Side-chain replacements in a minibinder to a uracil-DNA glycosylase-like protein

The binder covered a strand and an adjoining hydrophobic helix face on the target, a uracil-DNA glycosylase-like domain-containing protein from Acetobacteraceae. All structures and binding outcomes described here were predicted by computation, and none was measured.

Target sequence: MSLTDTLKTEYLKILSGYDINFFDRTTVVEGIAGYSDIFLPGAPAEWKSGRRVMIVGRETRGWKRPASTGSYDTLERHIDAMVECHTNFSARHGSKKKQNRGETFWNFMRSVGDIVGDGNVAWCNLFCMDFKDTMPQPGQPHYDTVKSLSAQLLKAEINVLQPDVIIFANGGHLYLSGESFSHSPAQKVCALTGDLLESLTRQS

Starting binder, 83 residues: MKESKIEEALAKAKALAEEPPREEEEEEEDEEDDDDKVVVEVEVAERKGGRPLYIIIMRSRSGSIPLSPKLVKKIIRAWVKLQ

The predicted pose of the binder on its target:
Amino acid sequence: MSLTDTLKTEYLKILSGYDINFFDRTTVVEGIAGYSDIFLPGAPAEWKSGRRVMIVGRETRGWKRPASTGSYDTLERHIDAMVECHTNFSARHGSKKKQNRGETFWNFMRSVGDIVGDGNVAWCNLFCMDFKDTMPQPGQPHYDTVKSLSAQLLKAEINVLQPDVIIFANGGHLYLSGESFSHSPAQKVCALTGDLLESLTRQS
Amino acid sequence: MKESKIEEALAKAKALAEEPPREEEEEEEDEEDDDDKVVVEVEVAERKGGRPLYIIIMRSRSGSIPLSPKLVKKIIRAWVKLQ
Repeated sequence: MSLTDTLKTEYLKILSGYDINFFDRTTVVEGIAGYSDIFLPGAPAEWKSGRRVMIVGRETRGWKRPASTGSYDTLERHIDAMVECHTNFSARHGSKKKQNRGETFWNFMRSVGDIVGDGNVAWCNLFCMDFKDTMPQPGQPHYDTVKSLSAQLLKAEINVLQPDVIIFANGGHLYLSGESFSHSPAQKVCALTGDLLESLTRQS
Repeated sequence: MKESKIEEALAKAKALAEEPPREEEEEEEDEEDDDDKVVVEVEVAERKGGRPLYIIIMRSRSGSIPLSPKLVKKIIRAWVKLQ
């Protein structure tokens, strides 16, 4: 069974525990409609032990199931379509040369790929959905659900892919001396990190 | 054992990602420039029965993703040579 098939098995297990309206968007549900379709990475083509670099971005900007894959049908086929969406997007952007403005994240992705091989770079995100083209924020509808789902997905991706290096390129401020970082939403420590570390280091 | 190091690195990355979004008029890829203060934190965690896991957390003055690729490339190239 391929790594991508193993990922899809884990995605199906995780997503089956969540409100189907996050995936089946054929009926508009106002509290959910502001969220993008789900971002589900496929495995990199080569993924050679000793070369495995996972790059974690923050969120998508308007991610949608491609029309070429049809409307929602079943959760399993939806997962197939969204993994294909990720694979096709990655192939398209990974093959570009250094480009204009607006491609900073992908310029970085390509730079890492030049070092370890394009097939040895995995693109993941901290949030599996954007809300109206931006990062989900506390207080938005279903934020806790999207945060929980995102945590489960990233944990599964790390556990299945077993990267050698994880690069968190998902943004953050570096305050100069004299400024306080303590009042930011960042003080809301996401349980995602604690659960993730327990999962990665659990042994008996 | 480096379980706490992975936890710290992921907590830092998650906390940084949950900072308020910044309004950026344009995403610009400027020439590489050291006056955009860039910090790269590297953590090493041991895995049971396997190779160490390297966790790299990138931060910049603007808080946006565009960081100095020179520094990160040096770290990655050094890591590749160690493998």

The binder's second strand paired with target residues D164 to F168 through backbone hydrogen bonds, while its second helix lay against target F108, S111 and I115. All replacements were made in the binder, and the starting design served as the initial running best.

The first variant combined R to L at position 51, I to Y at 56 and S to M at 60, and scored far below the start. Binder I56 had rested against target V165 and I167 within the paired strand, S60 had extended the backbone bonding, and loop residue R51 had grazed the target. The variant could not be placed reliably. Tyrosine may have crowded the strand junction, although its effect was not isolated.

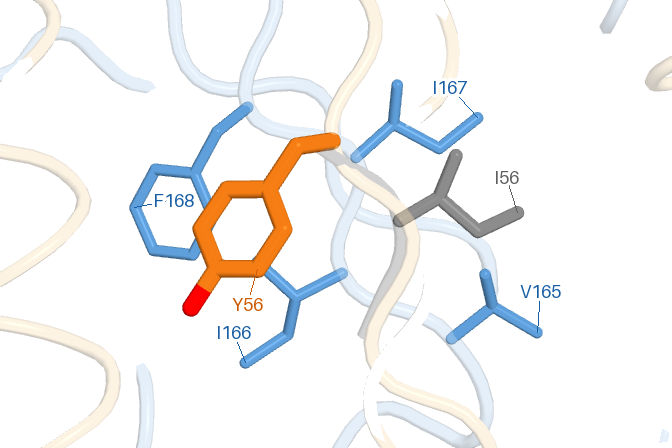
I to Y at position 56 beside target V165 to F168, with the old side chain gray, the new one orange and target residues blue. In every panel, a dashed line is a polar contact in that particular model; the text follows the consensus of the predictions, so the two can differ.

Replacing I with R at position 6, L with I at 16, I with E at 55 and R with F at 77 gave a large predicted loss. Binder L16, I55 and R77 had touched target F181, F168 and I115, respectively, and no dependable pose remained. A carboxylate facing the target F168 ring was one plausible cause, since burying a charge is costly.

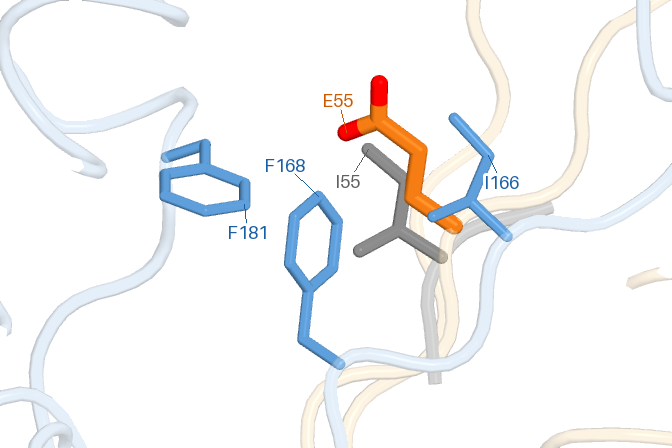
I to E at position 55, with target I166, F168 and F181.

A variant with E to D at position 43, R to Y at 59, P to V at 69 and V to I at 72 was favored by the calculation and became the running best. In the binder's second helix, V69 gained contact with target F108, and the longer I72 reached target V112 and I167 as well as F108. Binder Y59 met target P185 instead of H173 and L174, while D43 had no steady partner. Fuller hydrophobic packing may have outweighed the lost backbone bond between binder S60 and target L174.

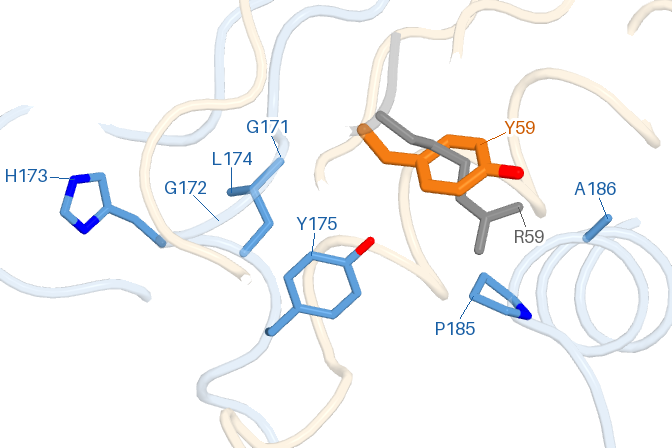
R to Y at position 59, with target H173, L174 and P185.

K to A at position 12 and E to K at 19 left predicted binding essentially unchanged and were not kept. Neither site, in the first helix and following loop, engaged the target steadily before or after.

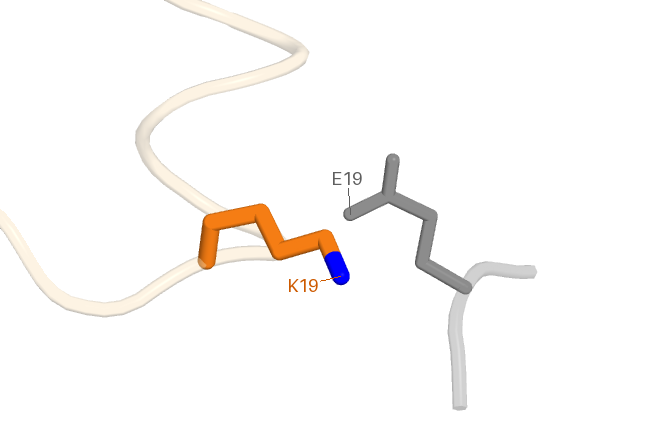
E to K at position 19, with no target residue nearby.

E to K at position 8 with I to L at 57 scored level with the running best and was set aside. Position 8 stayed off the interface. On the second strand, leucine retained target F168 and added V189, suggesting that either aliphatic shape fitted.

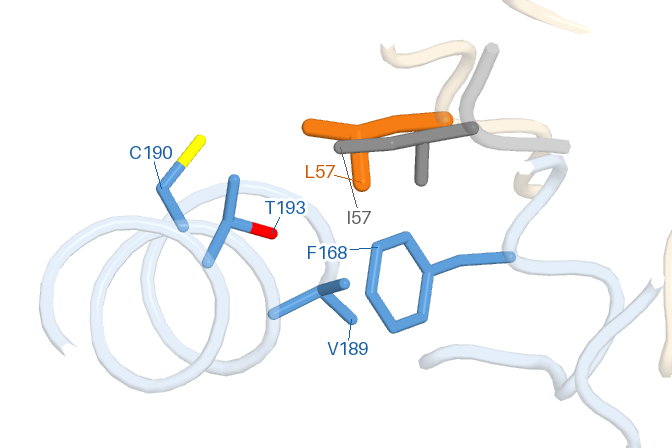
I to L at position 57, with target F168 and V189.

The calculation was indifferent to A to M at position 17 with V to I at 69, and neither was retained. Binder M17 found no stable partner, whereas I69 touched target N107 in addition to F108. Extra contact here brought no evident benefit.

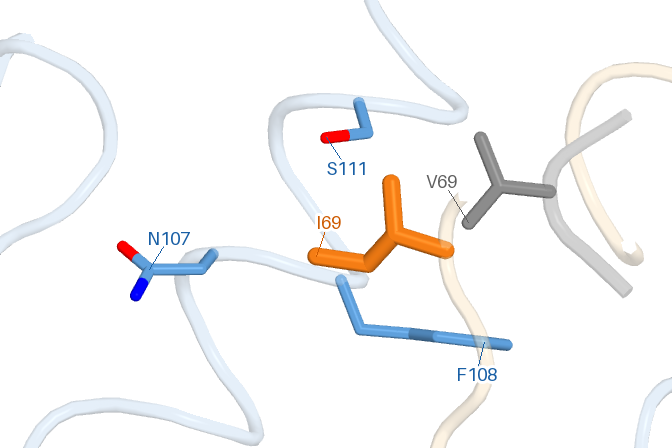
V to I at position 69, with target N107, F108 and S111.

E to K at position 7, A to V at 17, D to E at 30 and R to L at 47 together scored about the same, so the running best stood. Leucine in the binder loop could not reproduce arginine's hydrogen bond to the target P163 backbone. A new salt bridge from binder E41 to target K188 may have compensated. The other replacements made no lasting contacts.

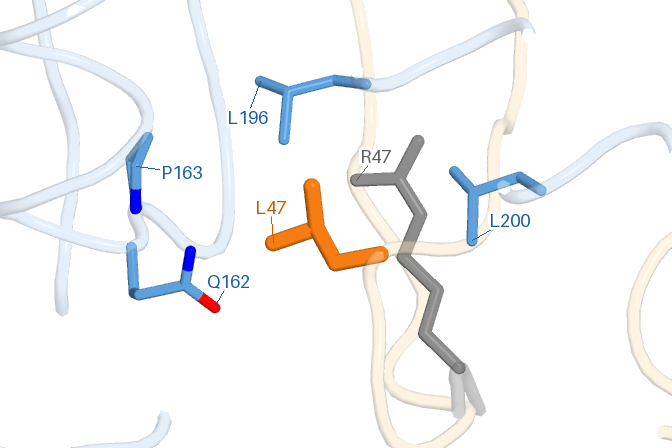
R to L at position 47, with target Q162, P163 and L200.

A to V at position 17, E to A at 18, D to E at 30 and M to I at 58 were predicted to weaken binding and were discarded. Only position 58 was firmly in the interface, and isoleucine preserved its contacts with target F108, I167 and F168. However, binder L67 lost target F108, and binder I72 lost target V112 and I167. A branched side chain in place of flexible methionine may have displaced these neighbors.

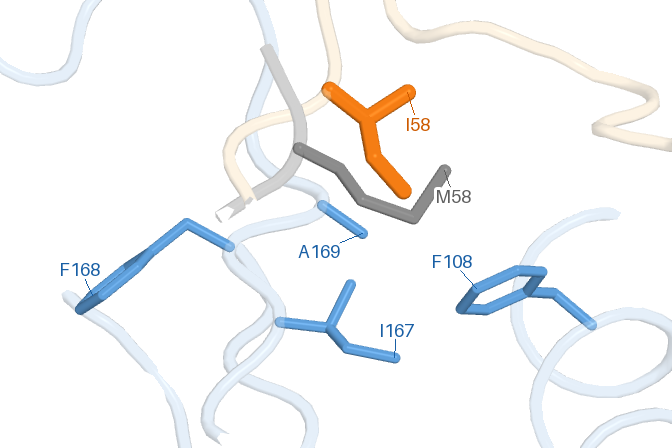
M to I at position 58, with target F108 and I167 to A169.

Neither a gain nor a loss was predicted for E to T at position 18 with S to Q at 64, and both were dropped. Binder T18 formed no steady contact, and Q64, in a loop, only brushed target G171.

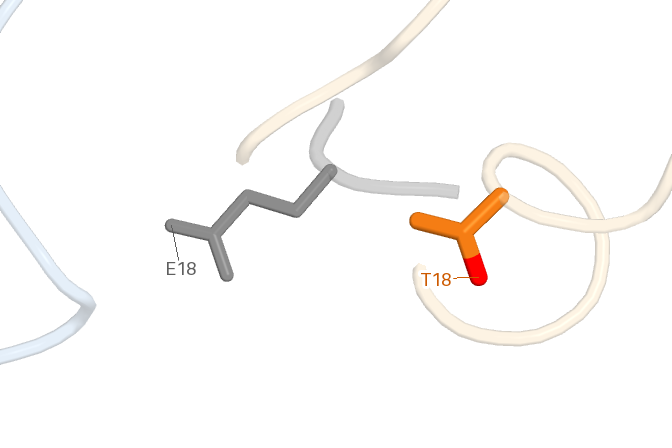
E to T at position 18, with no target residue in range.

E to K at position 7, E to K at 19, Y to F at 59 and W to P at 79 made a variant that was far inferior by the score. Binder W79 had spanned target G50, R51, V53, D164 and V165. Proline removes that broad ring surface and tends to disrupt helices, making it the likeliest of the four to explain why no convincing complex emerged.

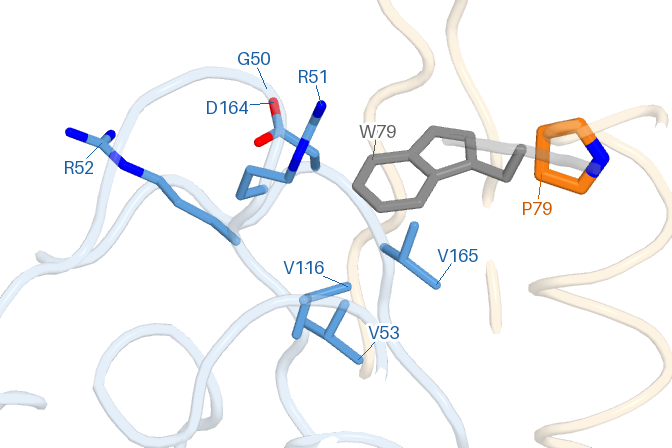
W to P at position 79, with target G50, R51, V53 and V165.

E to F at position 18 and D to Q at 30 scored on a par with the running best, which was retained. The binder adopted a different pose, but neither new side chain held onto the target, so their contacts did not explain the move.

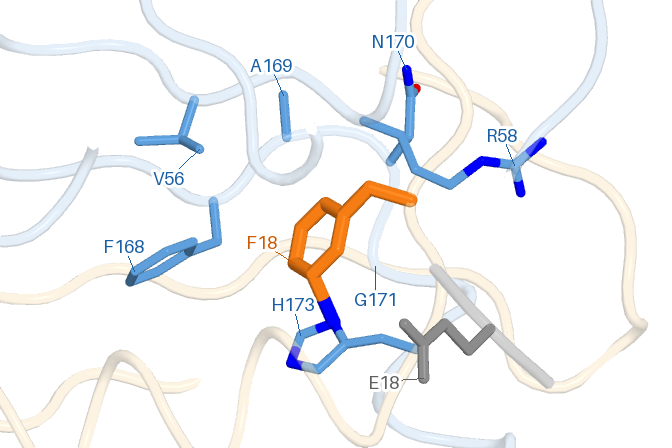
E to F at position 18, with target V56, R58, F168 and H173.

A to I at position 17, I to M at 57 and I to F at 65 were neutral in the calculation and were not carried forward. Methionine lay against target F168, as isoleucine and leucine had, again suggesting tolerance at position 57. The other two sites lacked regular partners.

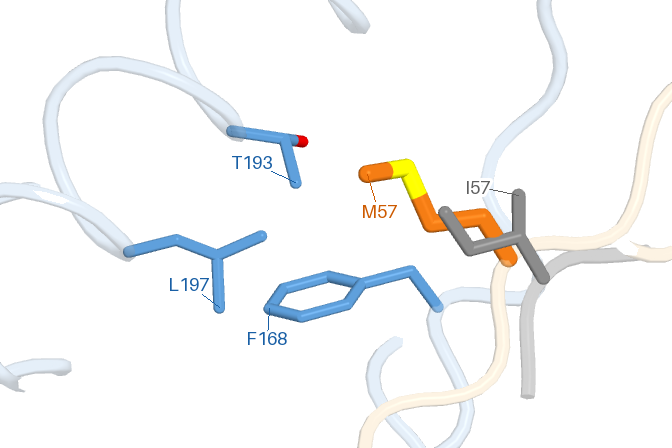
I to M at position 57, with target F168, T193 and L197.

The calculation disfavored E to V at position 7, A to I at 13, K to Y at 14 and Y to I at 59. The three first-helix sites stayed unengaged, while position 59 lost target P185, perhaps because isoleucine lacked the ring's reach. Binder L67 also parted from target F108 and A169, and binder I72 from target V112.

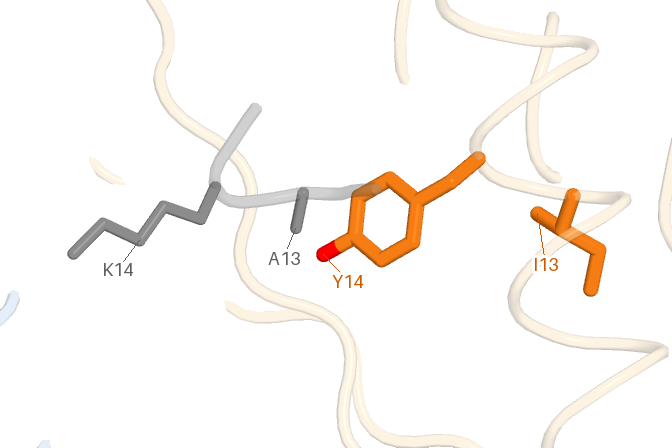
K to Y at position 14 and A to I at 13, with no target residue nearby.

L to Y at position 67 with I to M at 76 was predicted to strengthen binding, and this variant became the running best. In the binder loop, Y67 kept contact with target T104, F105, F108 and A169 and added a hydrogen bond to the F105 backbone. Binder I76 had touched only target I115, whereas M76 also reached V53, V112 and I167. Methionine's length probably suited this hydrophobic recess, but the two contributions were not separated.

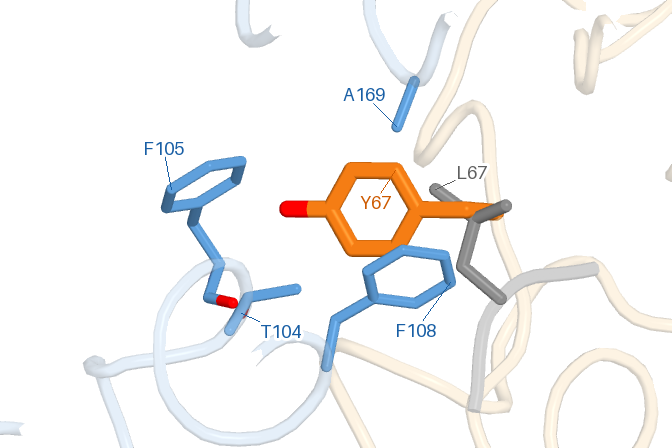
L to Y at position 67, with target T104, F105, F108 and A169.

Y to D at position 59 and M to L at 76 scored far below the running best. Binder Y59 had by then settled against target H173, while aspartate instead put a charge beside nonpolar target P185. The shorter binder L76 missed target V53, and binder Y67 lost its hydrogen bond. Either replacement, or both, could have been responsible.

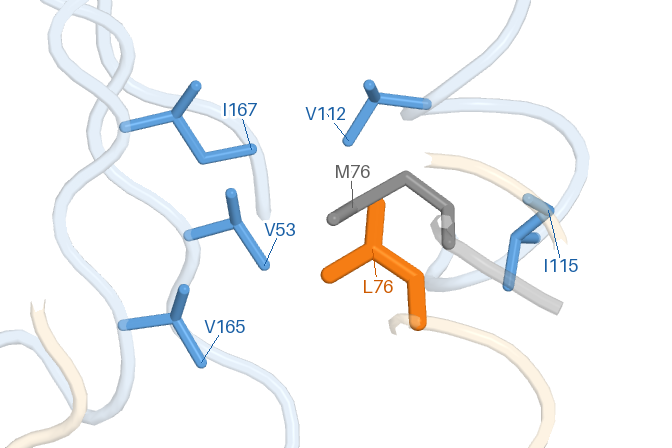
M to L at position 76, with target V53, V112, I115 and I167.

D to G at position 30, I to P at 65 and K to R at 73 were superior by the score and were kept. Binder R73 lay against target S111 and I115, as lysine had, and binder G30 and P65 had no steady contacts. Binder P66 gained target A169 and binder V69 gained target S111, although the binder Y67 hydrogen bond disappeared. Proline may have stiffened the loop, but the contacts gave no clear explanation.

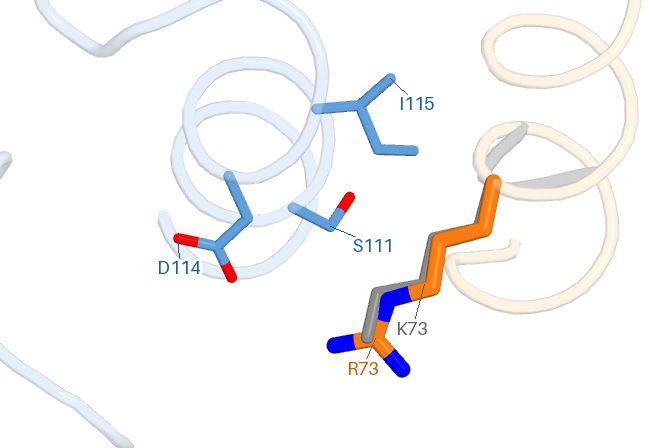
K to R at position 73, with target S111, D114 and I115.

This variant was the overall best and scored far above the start, with a confidently predicted interface. It carried G30, D43, Y59, P65, Y67, V69, I72, R73 and M76.

Final binder: MKESKIEEALAKAKALAEEPPREEEEEEEGEEDDDDKVVVEVDVAERKGGRPLYIIIMYSRSGSPPYSVKLIRKIMRAWVKLQ

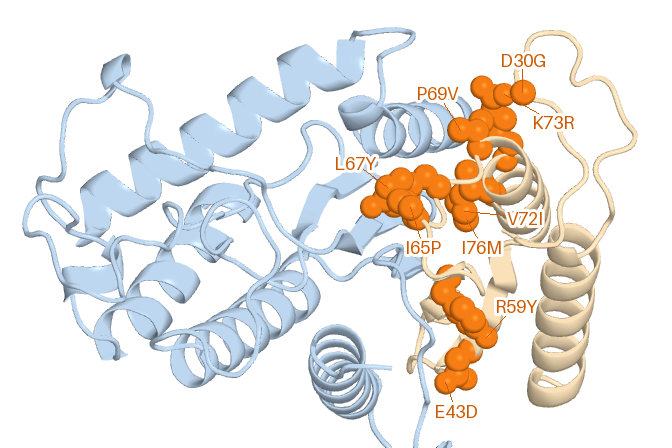
The final complex, with the target pale blue, the binder pale orange and side chains differing from the start as orange spheres.

For this target, the predictions favored a binder strand paired with target D164 to F168 through the backbones of Y54, I56 and M58, with nonpolar side chains at 55 to 58. Position 57 accepted isoleucine, leucine or methionine. The target's hydrophobic face around F108, V112 and I115 was best covered by binder Y67, I72 and a long, flexible M76, with the broad W79 ring beside target V53 and V165. At the margins, binder Y59 hydrogen-bonded to target H173, and binder D43 and R47 formed salt bridges with target K188 and D164.

The calculation disfavored variants with acidic residues at 55 or 59, a bulky ring at 56, isoleucine at 58 or 59, leucine at 76 or proline at 79, although each came with other replacements. Variants altered only at sites with little or no target contact brought no predicted gain.